# Nanobody variants against a phospholipid transport protein

The target is the phospholipid transport system transporter-binding protein from Nitrosomonadaceae: MTEDAAKLVLREGGELSVEGSITINNVVAMVGQGIALFDCDDMVIDLTRVTEVDSSAVSMLLEWQREAGRRNCPVRFANIPLNLRSLVQLYGLSELMHVV

The starting nanobody, numbered sequentially along its chain like the target, is: EVQLVESGGGLVQPGGSLRLSCAASGFTLRKYWMSWVRQAPGKGLEWIGRISNGGSTDYNPSLKSLVTISRDNSKNTLYLQMNSLRAEDTATYYCARATFVLDVDSGEEILYFDYWGQGTTVTVSS

This is the structural model for those sequences.
């Protein structure tokens, strides 16, 4: 079956919604595209509509967290899918993620 | 209640300049992508340009040399500066708020306009 189209959506209130797949095929582009949408207010990145992940998605969350720190513009992750949360735990990275 | 109120329109001579304002209420303007759109008498809507939540601008190529979009976040107000005005710039000018969607694979930016102002009329005449 064809993939779920990956989208970044600025929702009401400035919440950034990630939709569709986060896989090795799109993660590099998505990292840069997401960073371009950061603002310096309290930003929540909502993962409710993520439909597919592989292990590369962990690197995206970390890079977004790192860039937010560089800008002193904190981000928090909401509704991390269970399989992505499991990957974060498997790699011992739970302490680095700011979850809402 | 979300409201957008345009102002600053009026009569201007060819070659003149005009700055339009769009006062936003009910939402924080800098959190959204915003656009200016115009409609000449008897014509369809023509997109002028947009400003992103981060402040970057992009314009209709046919108008790029004539217009500048800016904002003042402390006043929650969007601006359109127009220079070297011509008779064909006679139109009603609207500001619009957008929901922004980025298609990750193509990089395509898609704006869904959900709120519009009432418009302000600019007439360019000798």

All structures and outcomes here are computed predictions, and none has been tested by experiment.

Round 1 makes the mutation G54→Q in the nanobody's CDR2, where the glycine has no lasting contact with the target. The variant is predicted to bind more weakly, so the starting design remains the incumbent, the best so far and the base for the next round. Q54 hydrogen-bonds to the target backbone at I35, A36 and F38 and rests against L37 and F38. These added contacts do not explain the loss, though replacing a flexible glycine may strain the loop.

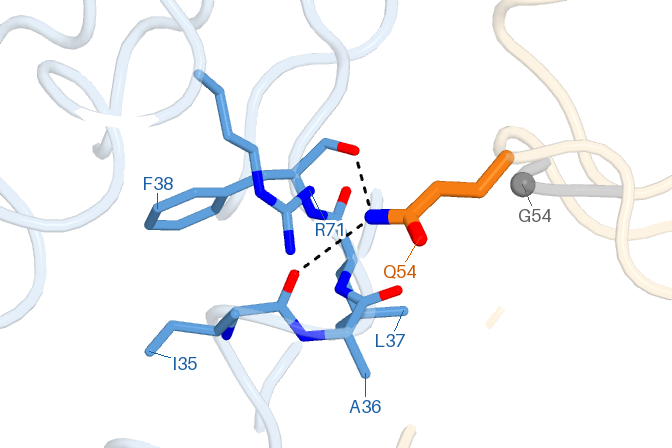
G54→Q beside target I35 to F38 and R71, with the old residue in gray, the new one in orange and the target's residues in blue. The close-ups each come from a single predicted structure, whose polar contacts are dashed; some don't hold up in repeat predictions, and the text doesn't count them.

Round 2 pairs R30→Y in CDR1 with V101→W in CDR3. R30 forms a salt bridge with target D41, while V101 lies against target K7 and V9. Predicted binding is far weaker, and the variant cannot be placed on the target with confidence. Tryptophan may be too large for the valine's space, or tyrosine may suit position 30 poorly, but the pair cannot separate these effects.

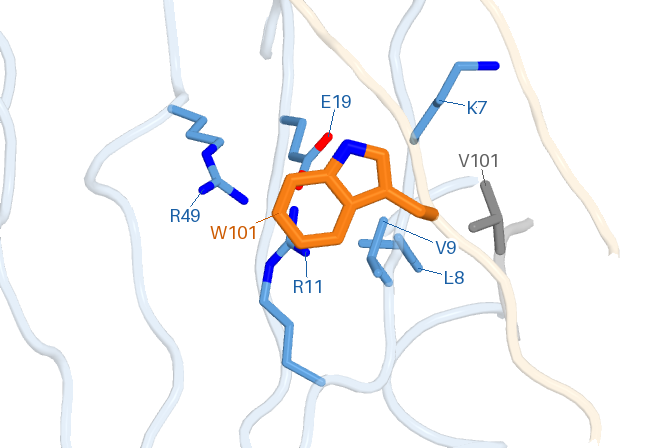
V101→W, overlaid on the incumbent's pose, near target K7, V9 and R11.

Round 3 tries N53→M in CDR2. The asparagine touches target L10 and hydrogen-bonds to the backbone of L37. This version is predicted to bind more weakly. Methionine reaches target L10 and C40 but cannot make that bond, and its neighbors shift: binder S52 and G54 gain hydrogen bonds to target D39, while binder Y32 loses its bond to target G13. The short amide probably helps set the loops in position.

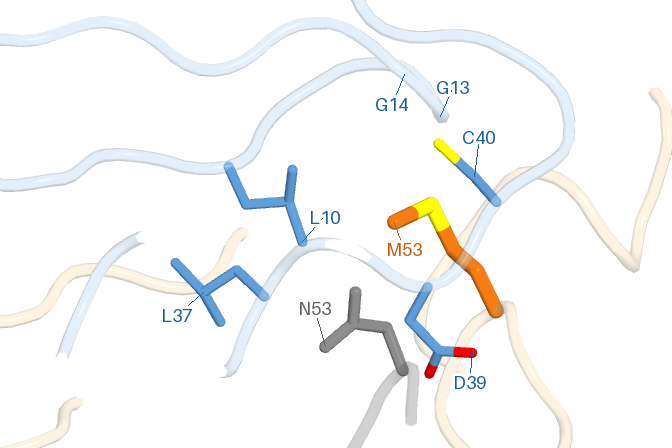
N53→M with target L10, L37, D39 and C40.

In round 4 the mutation is T99→I, at a CDR3 threonine that only grazes target V9 and L10. The variant is predicted to bind more tightly and becomes the incumbent. I99 still only brushes those residues, along with target E12, and binder K31 loses contact with target G14, so the contacts offer little explanation. Isoleucine keeps threonine's branched shape without the hydroxyl, which may suit these nonpolar neighbors.

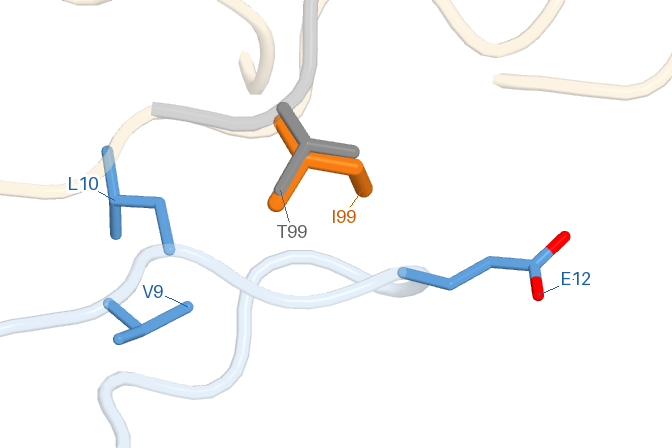
T99→I beside target V9, L10 and E12.

Round 5 tests K31→Y in CDR1, where the lysine lies against target D41. Binding is predicted to weaken. The tyrosine settles on target G13 and G14 instead, and binder Y32 loses its hydrogen bond to the G13 backbone. A positive, flexible side chain is probably a better match for the acidic target loop that carries D39 and D41.

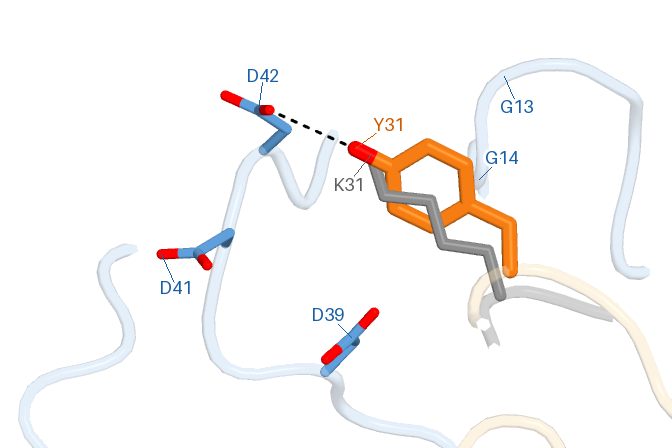
K31→Y among target G13, G14, D39 and D41.

Round 6 makes R97→A, at a CDR3 arginine that forms a salt bridge with target E12. The result is predicted to bind far more weakly, with no reliable placement on the target. Because the mutation comes alone, the loss traces to this position. The salt bridge may anchor the nanobody, and the arginine may also support the shape of CDR3.

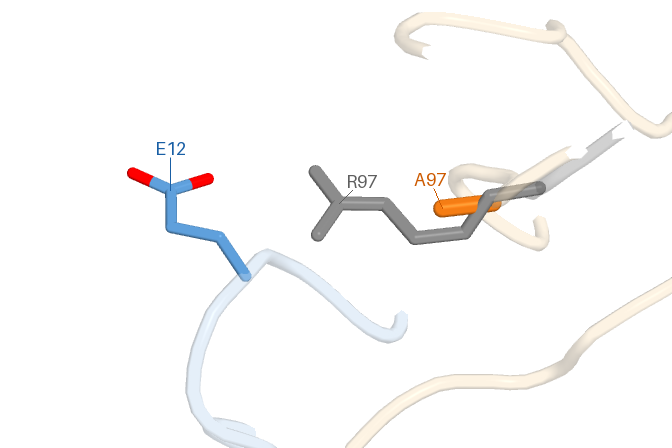
R97→A opposite target E12.

Round 7 turns to W33→F in CDR1. In the incumbent, the tryptophan makes only glancing contact with target L10 and L37. The prediction is tighter binding, and F33 is carried forward with I99. Phenylalanine sits against both leucines, which suggests that the smaller ring fits this hydrophobic patch more comfortably.

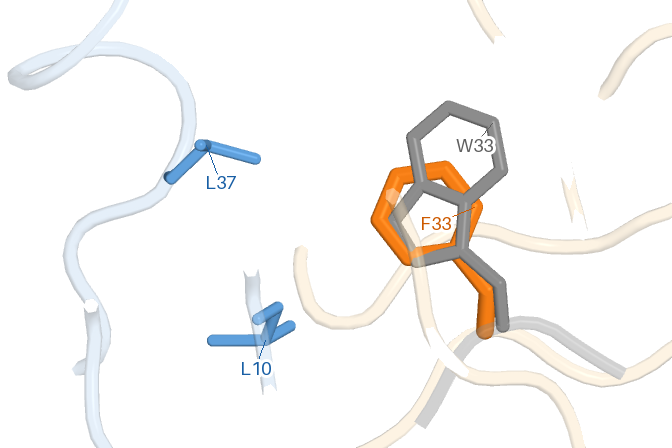
W33→F next to target L10 and L37.

Round 8 tries R30→H, changing the arginine that pairs with target D41. Predicted binding is about the same, and the incumbent stays. Histidine touches D41 without a salt bridge, while binder K31 gains a hydrogen bond to that residue's backbone. The charge at position 30 seems dispensable, perhaps because K31 serves the same acidic patch.

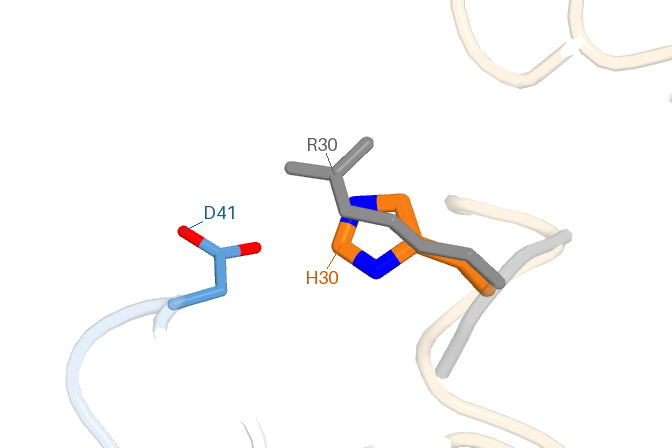
R30→H beside target D41.

Round 9 combines R30→Y and K31→T. Both original residues form salt bridges with target D41, and K31 also touches target G14. The pair is predicted to bind far more weakly. Y30 only skims target D39 and D41, and T31 has faint contact with target L10, R11, G13 and G14. Removing both positive charges plausibly releases the acidic loop, although each mutation's share is unknown.

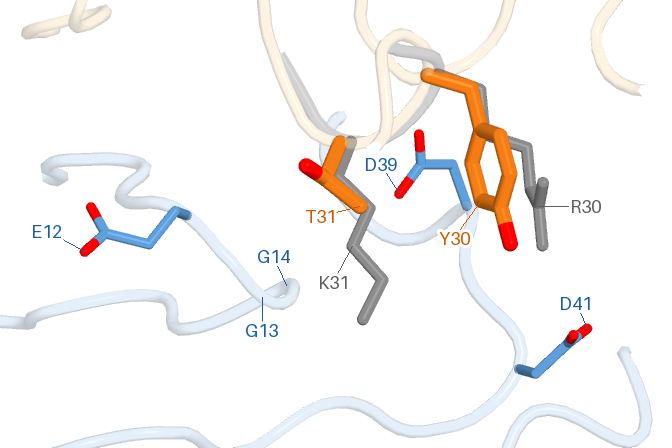
R30→Y and K31→T with target G13, G14, D39 and D41.

Round 10 makes I99→F, at an isoleucine that now rests against target R11. Weaker binding is predicted, so I99 stays. The phenylalanine loses the R11 contact and hardly reaches target L10. Since isoleucine does better than both threonine and phenylalanine, this position appears to prefer a side chain that is nonpolar but compact.

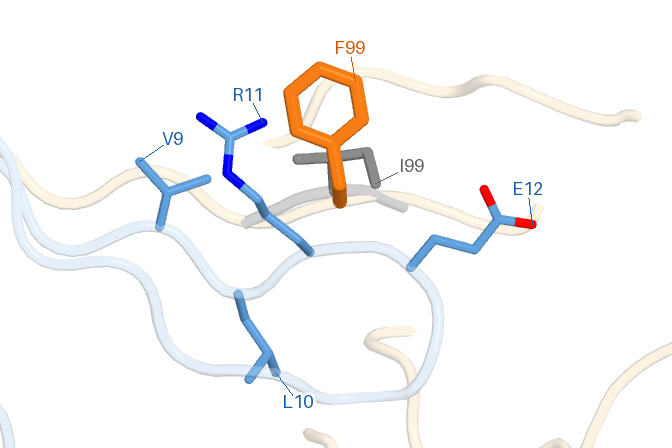
I99→F along target V9 to E12.

Round 11 brings together T28→R in CDR1 and G54→Q in CDR2. Neither original residue keeps a steady contact with the target. The double mutant is predicted to bind more tightly, and both mutations join the incumbent. R28 forms a salt bridge with target D41, and binder K31 gains a hydrogen bond to the D41 backbone. Q54 again bonds to the target backbone at I35, A36 and F38.

It is tempting to credit R28, since G54→Q alone lost ground in round 1. But positions 33 and 99 have changed since then, and T28→R has not been tested alone. The gain belongs to the pair, which may secure the stretch of target from I35 to D41 at both ends.

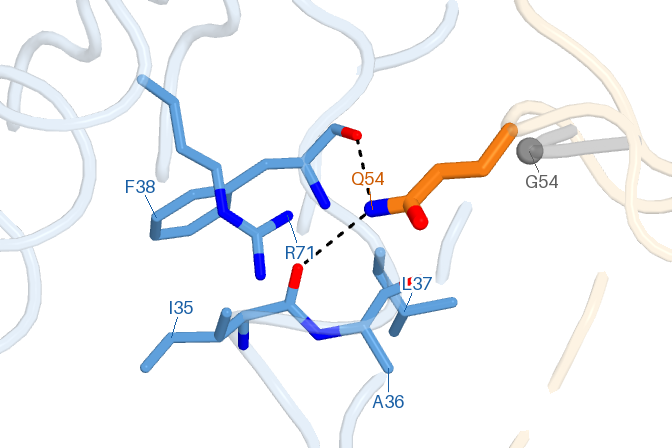
G54→Q with target I35 to F38 and R71.

Round 12 tests F100→I in CDR3. The phenylalanine makes a backbone-to-backbone hydrogen bond with target L10, and its side chain lies against L10 and L37. This variant is expected to bind more weakly. Isoleucine keeps the bond and the L10 contact but no longer reaches L37, so the ring's value probably lies in spanning both leucines.

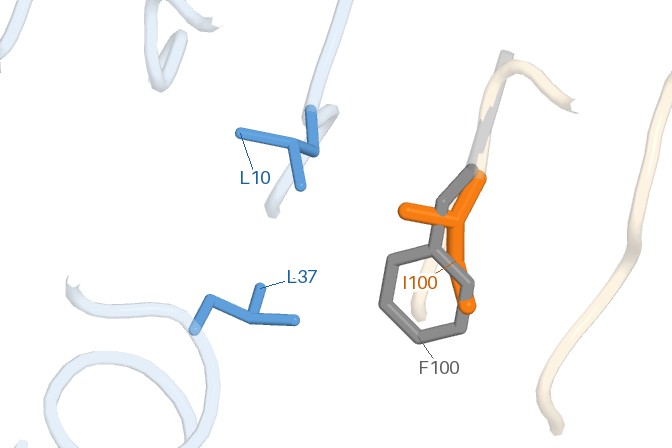
F100→I beside target L10 and L37.

Round 13 couples F100→I with D105→G, also in CDR3. F100 covers the target leucines, whereas D105 only brushes target N26. The prediction is again weaker binding than the incumbent's. I100 misses target L37 as before, and G105 just grazes target A6. Binder K31 also loses its packing against target G14 and D41, as does binder Q54 against target F38. Any flexibility the glycine adds does not appear to make up for the missing ring.

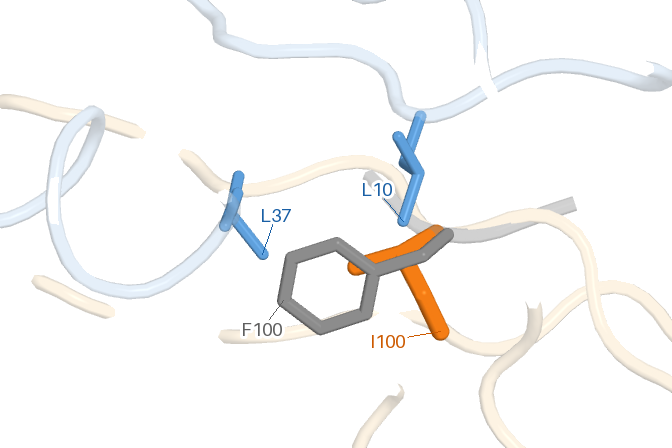
F100→I in the double mutant, with target L10 and L37.

In round 14 the mutations are Q54→R and, in CDR3, L102→Y. Q54 bonds to the target backbone at I35, A36 and F38. L102 pairs its backbone with target L8 and touches L8 and Q33. The variant is predicted to bind more weakly. R54 keeps only the F38 hydrogen bond and brings its positive charge close to target R71. Y102 retains the leucine's contacts, but binder F100 loses its packing on target L10, and binder V104 its hydrogen bond to target Q33. Charge repulsion, crowding by the tyrosine or both could be responsible.

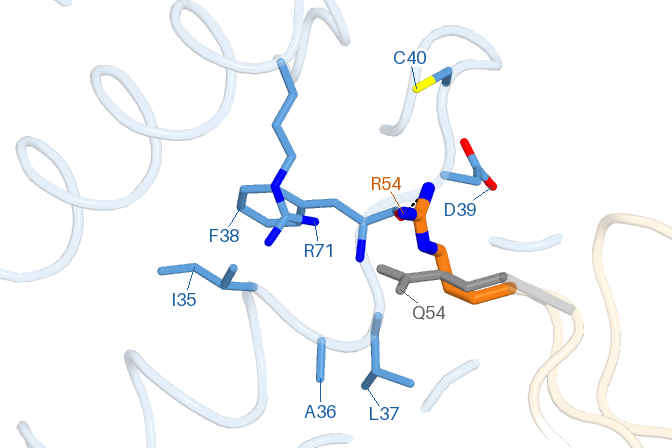
Q54→R near target I35 to C40 and R71.

Round 15 makes Y32→I in CDR1, where the tyrosine leans on target E12 and hydrogen-bonds to the backbone of G13. Predicted binding is essentially unchanged, and Y32 is kept. Isoleucine still touches E12 but drops the hydrogen bond. Binder R97 now contacts E12 without a salt bridge, and binder I99 loses its packing against target R11 and E12. These losses do not explain a level result, and they suggest that R97 matters for more than its salt bridge.

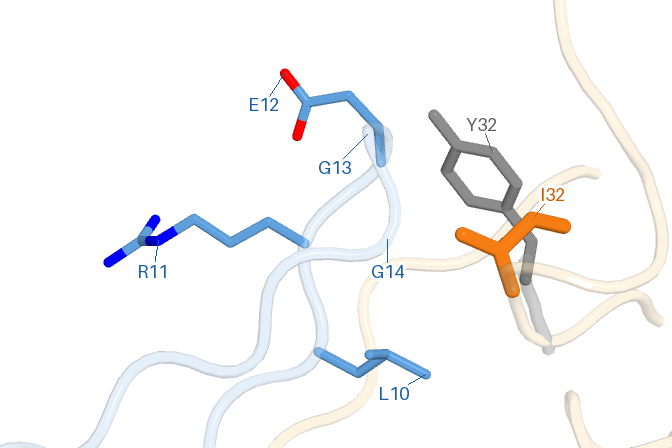
Y32→I alongside target L10 to G14.

Round 16 tries D103→I, at a CDR3 aspartate that forms a salt bridge with target K7. The variant is predicted to bind about as tightly as the incumbent, which stays in place. Isoleucine rests against K7, while binder L102 loses its packing on target L8. Lysine has a long hydrocarbon stem, so nonpolar contact may stand in for the charge pair.

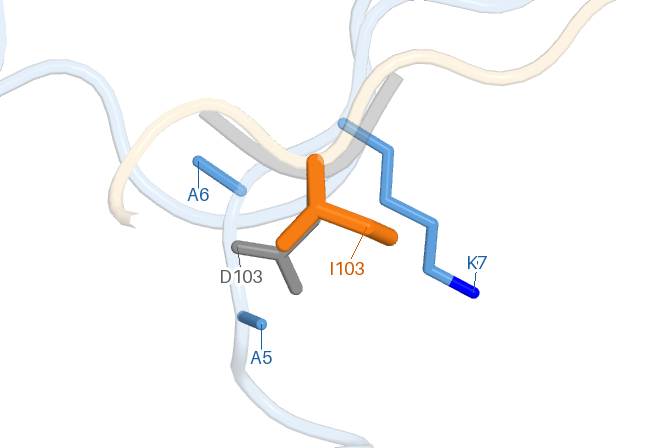
D103→I with target A5, A6 and K7.

Round 17 tests F100→R, replacing the ring that lies across target L10 and L37. Far weaker binding is predicted, and no dependable bound arrangement emerges. Burying a charge against leucines is probably costly. That would fit the order at this position, with phenylalanine ahead of isoleucine and arginine well behind.

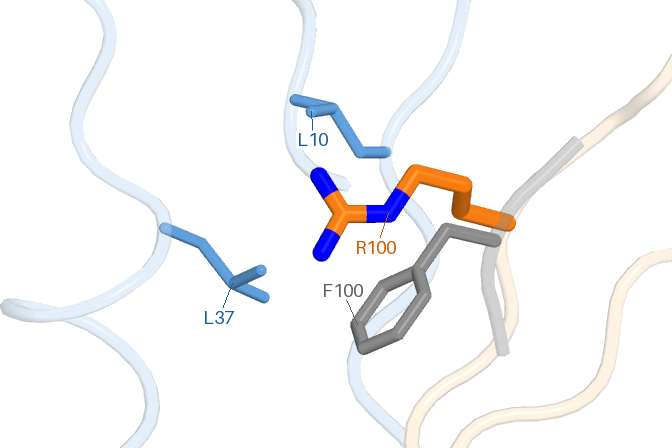
F100→R with target L10 and L37.

Round 18 combines I99→Y and L102→Q. I99 touches target R11 and E12, and L102 lies against target L8 and Q33. This variant is predicted to bind far more weakly. Y99 shifts to target V9, and binder R97 loses its salt bridge with E12. Q102 keeps the backbone bond to L8 and the Q33 contact but no longer packs against L8. A bulky ring at 99 may fit poorly, as round 10 suggests, and a polar side chain at 102 may add to the cost.

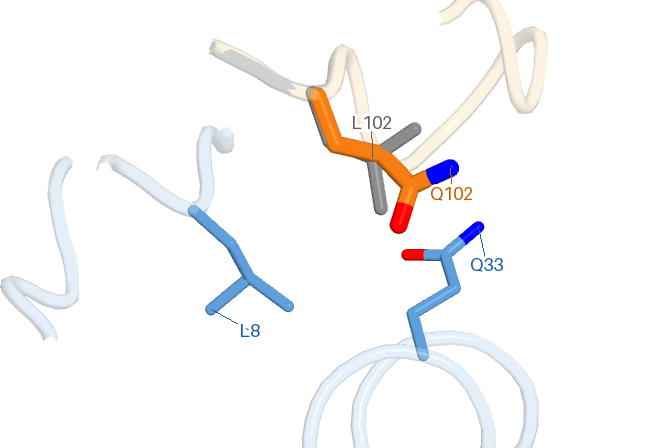
L102→Q beside target L8 and Q33.

Round 19 makes R30→K, at an arginine that by now only skims target D39, C40 and D41. Predicted binding holds about level, and the incumbent is retained. The lysine rests against D41. With binder R28 and K31 already pairing with that aspartate, position 30 probably has little to add.

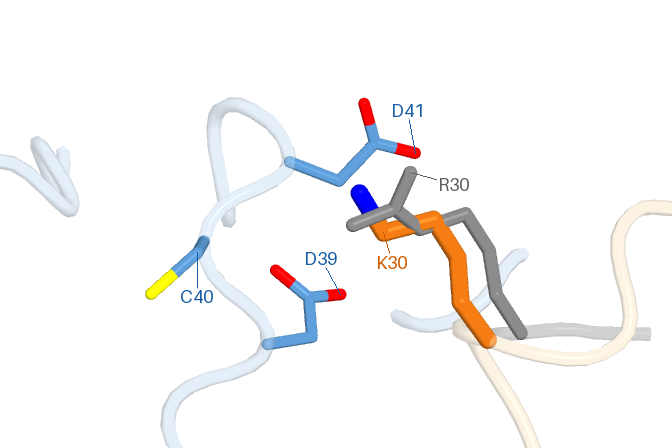
R30→K near target D39, C40 and D41.

The best design overall is the incumbent from round 11, which carries T28→R, W33→F, G54→Q and T99→I. It is predicted to bind far more tightly than the start, and its interface is modelled with confidence.

Its sequence is: EVQLVESGGGLVQPGGSLRLSCAASGFRLRKYFMSWVRQAPGKGLEWIGRISNQGSTDYNPSLKSLVTISRDNSKNTLYLQMNSLRAEDTATYYCARAIFVLDVDSGEEILYFDYWGQGTTVTVSS

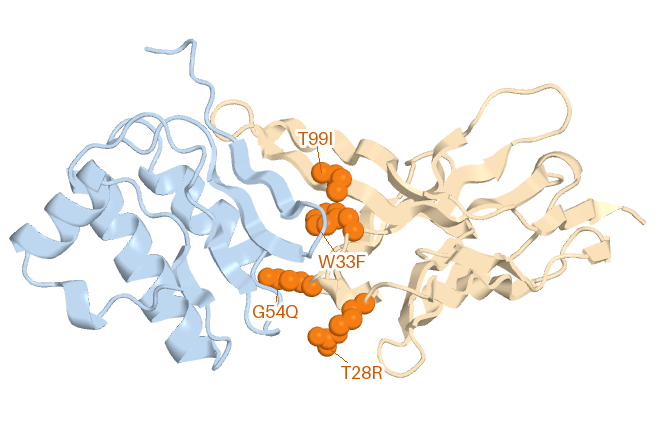
The final complex, with the target in pale blue, the nanobody in pale orange and the side chains that differ from the start as orange spheres.

The predictions favor a binder whose CDR3 runs along the target's strand, with the backbones of F100, L102 and V104 hydrogen-bonded to target L10, L8 and A6. Beside that pairing, target L10 and L37 form a hydrophobic patch best served, among the residues tried, by phenylalanine at binder positions 33 and 100. Position 99 favors a compact nonpolar side chain such as isoleucine.

Around this core, the predictions favor keeping binder R97 opposite target E12 and binder N53 bonded to the backbone of target L37. They also favor positive charge facing target D39 and D41, supplied by binder K31 and R28, although the support for R28 comes only together with Q54. Binder positions 30, 32 and 103 are more forgiving, accepting histidine or lysine at 30 and isoleucine at the other two.

The changes to avoid are alanine at binder position 97, a charged or smaller side chain at 100, aromatic rings at 31 or 99, and methionine at 53. Tyrosine at 30, tryptophan at 101, replacements for L102 and an arginine at 54 near target R71 are also suspect, though each appears only alongside another mutation.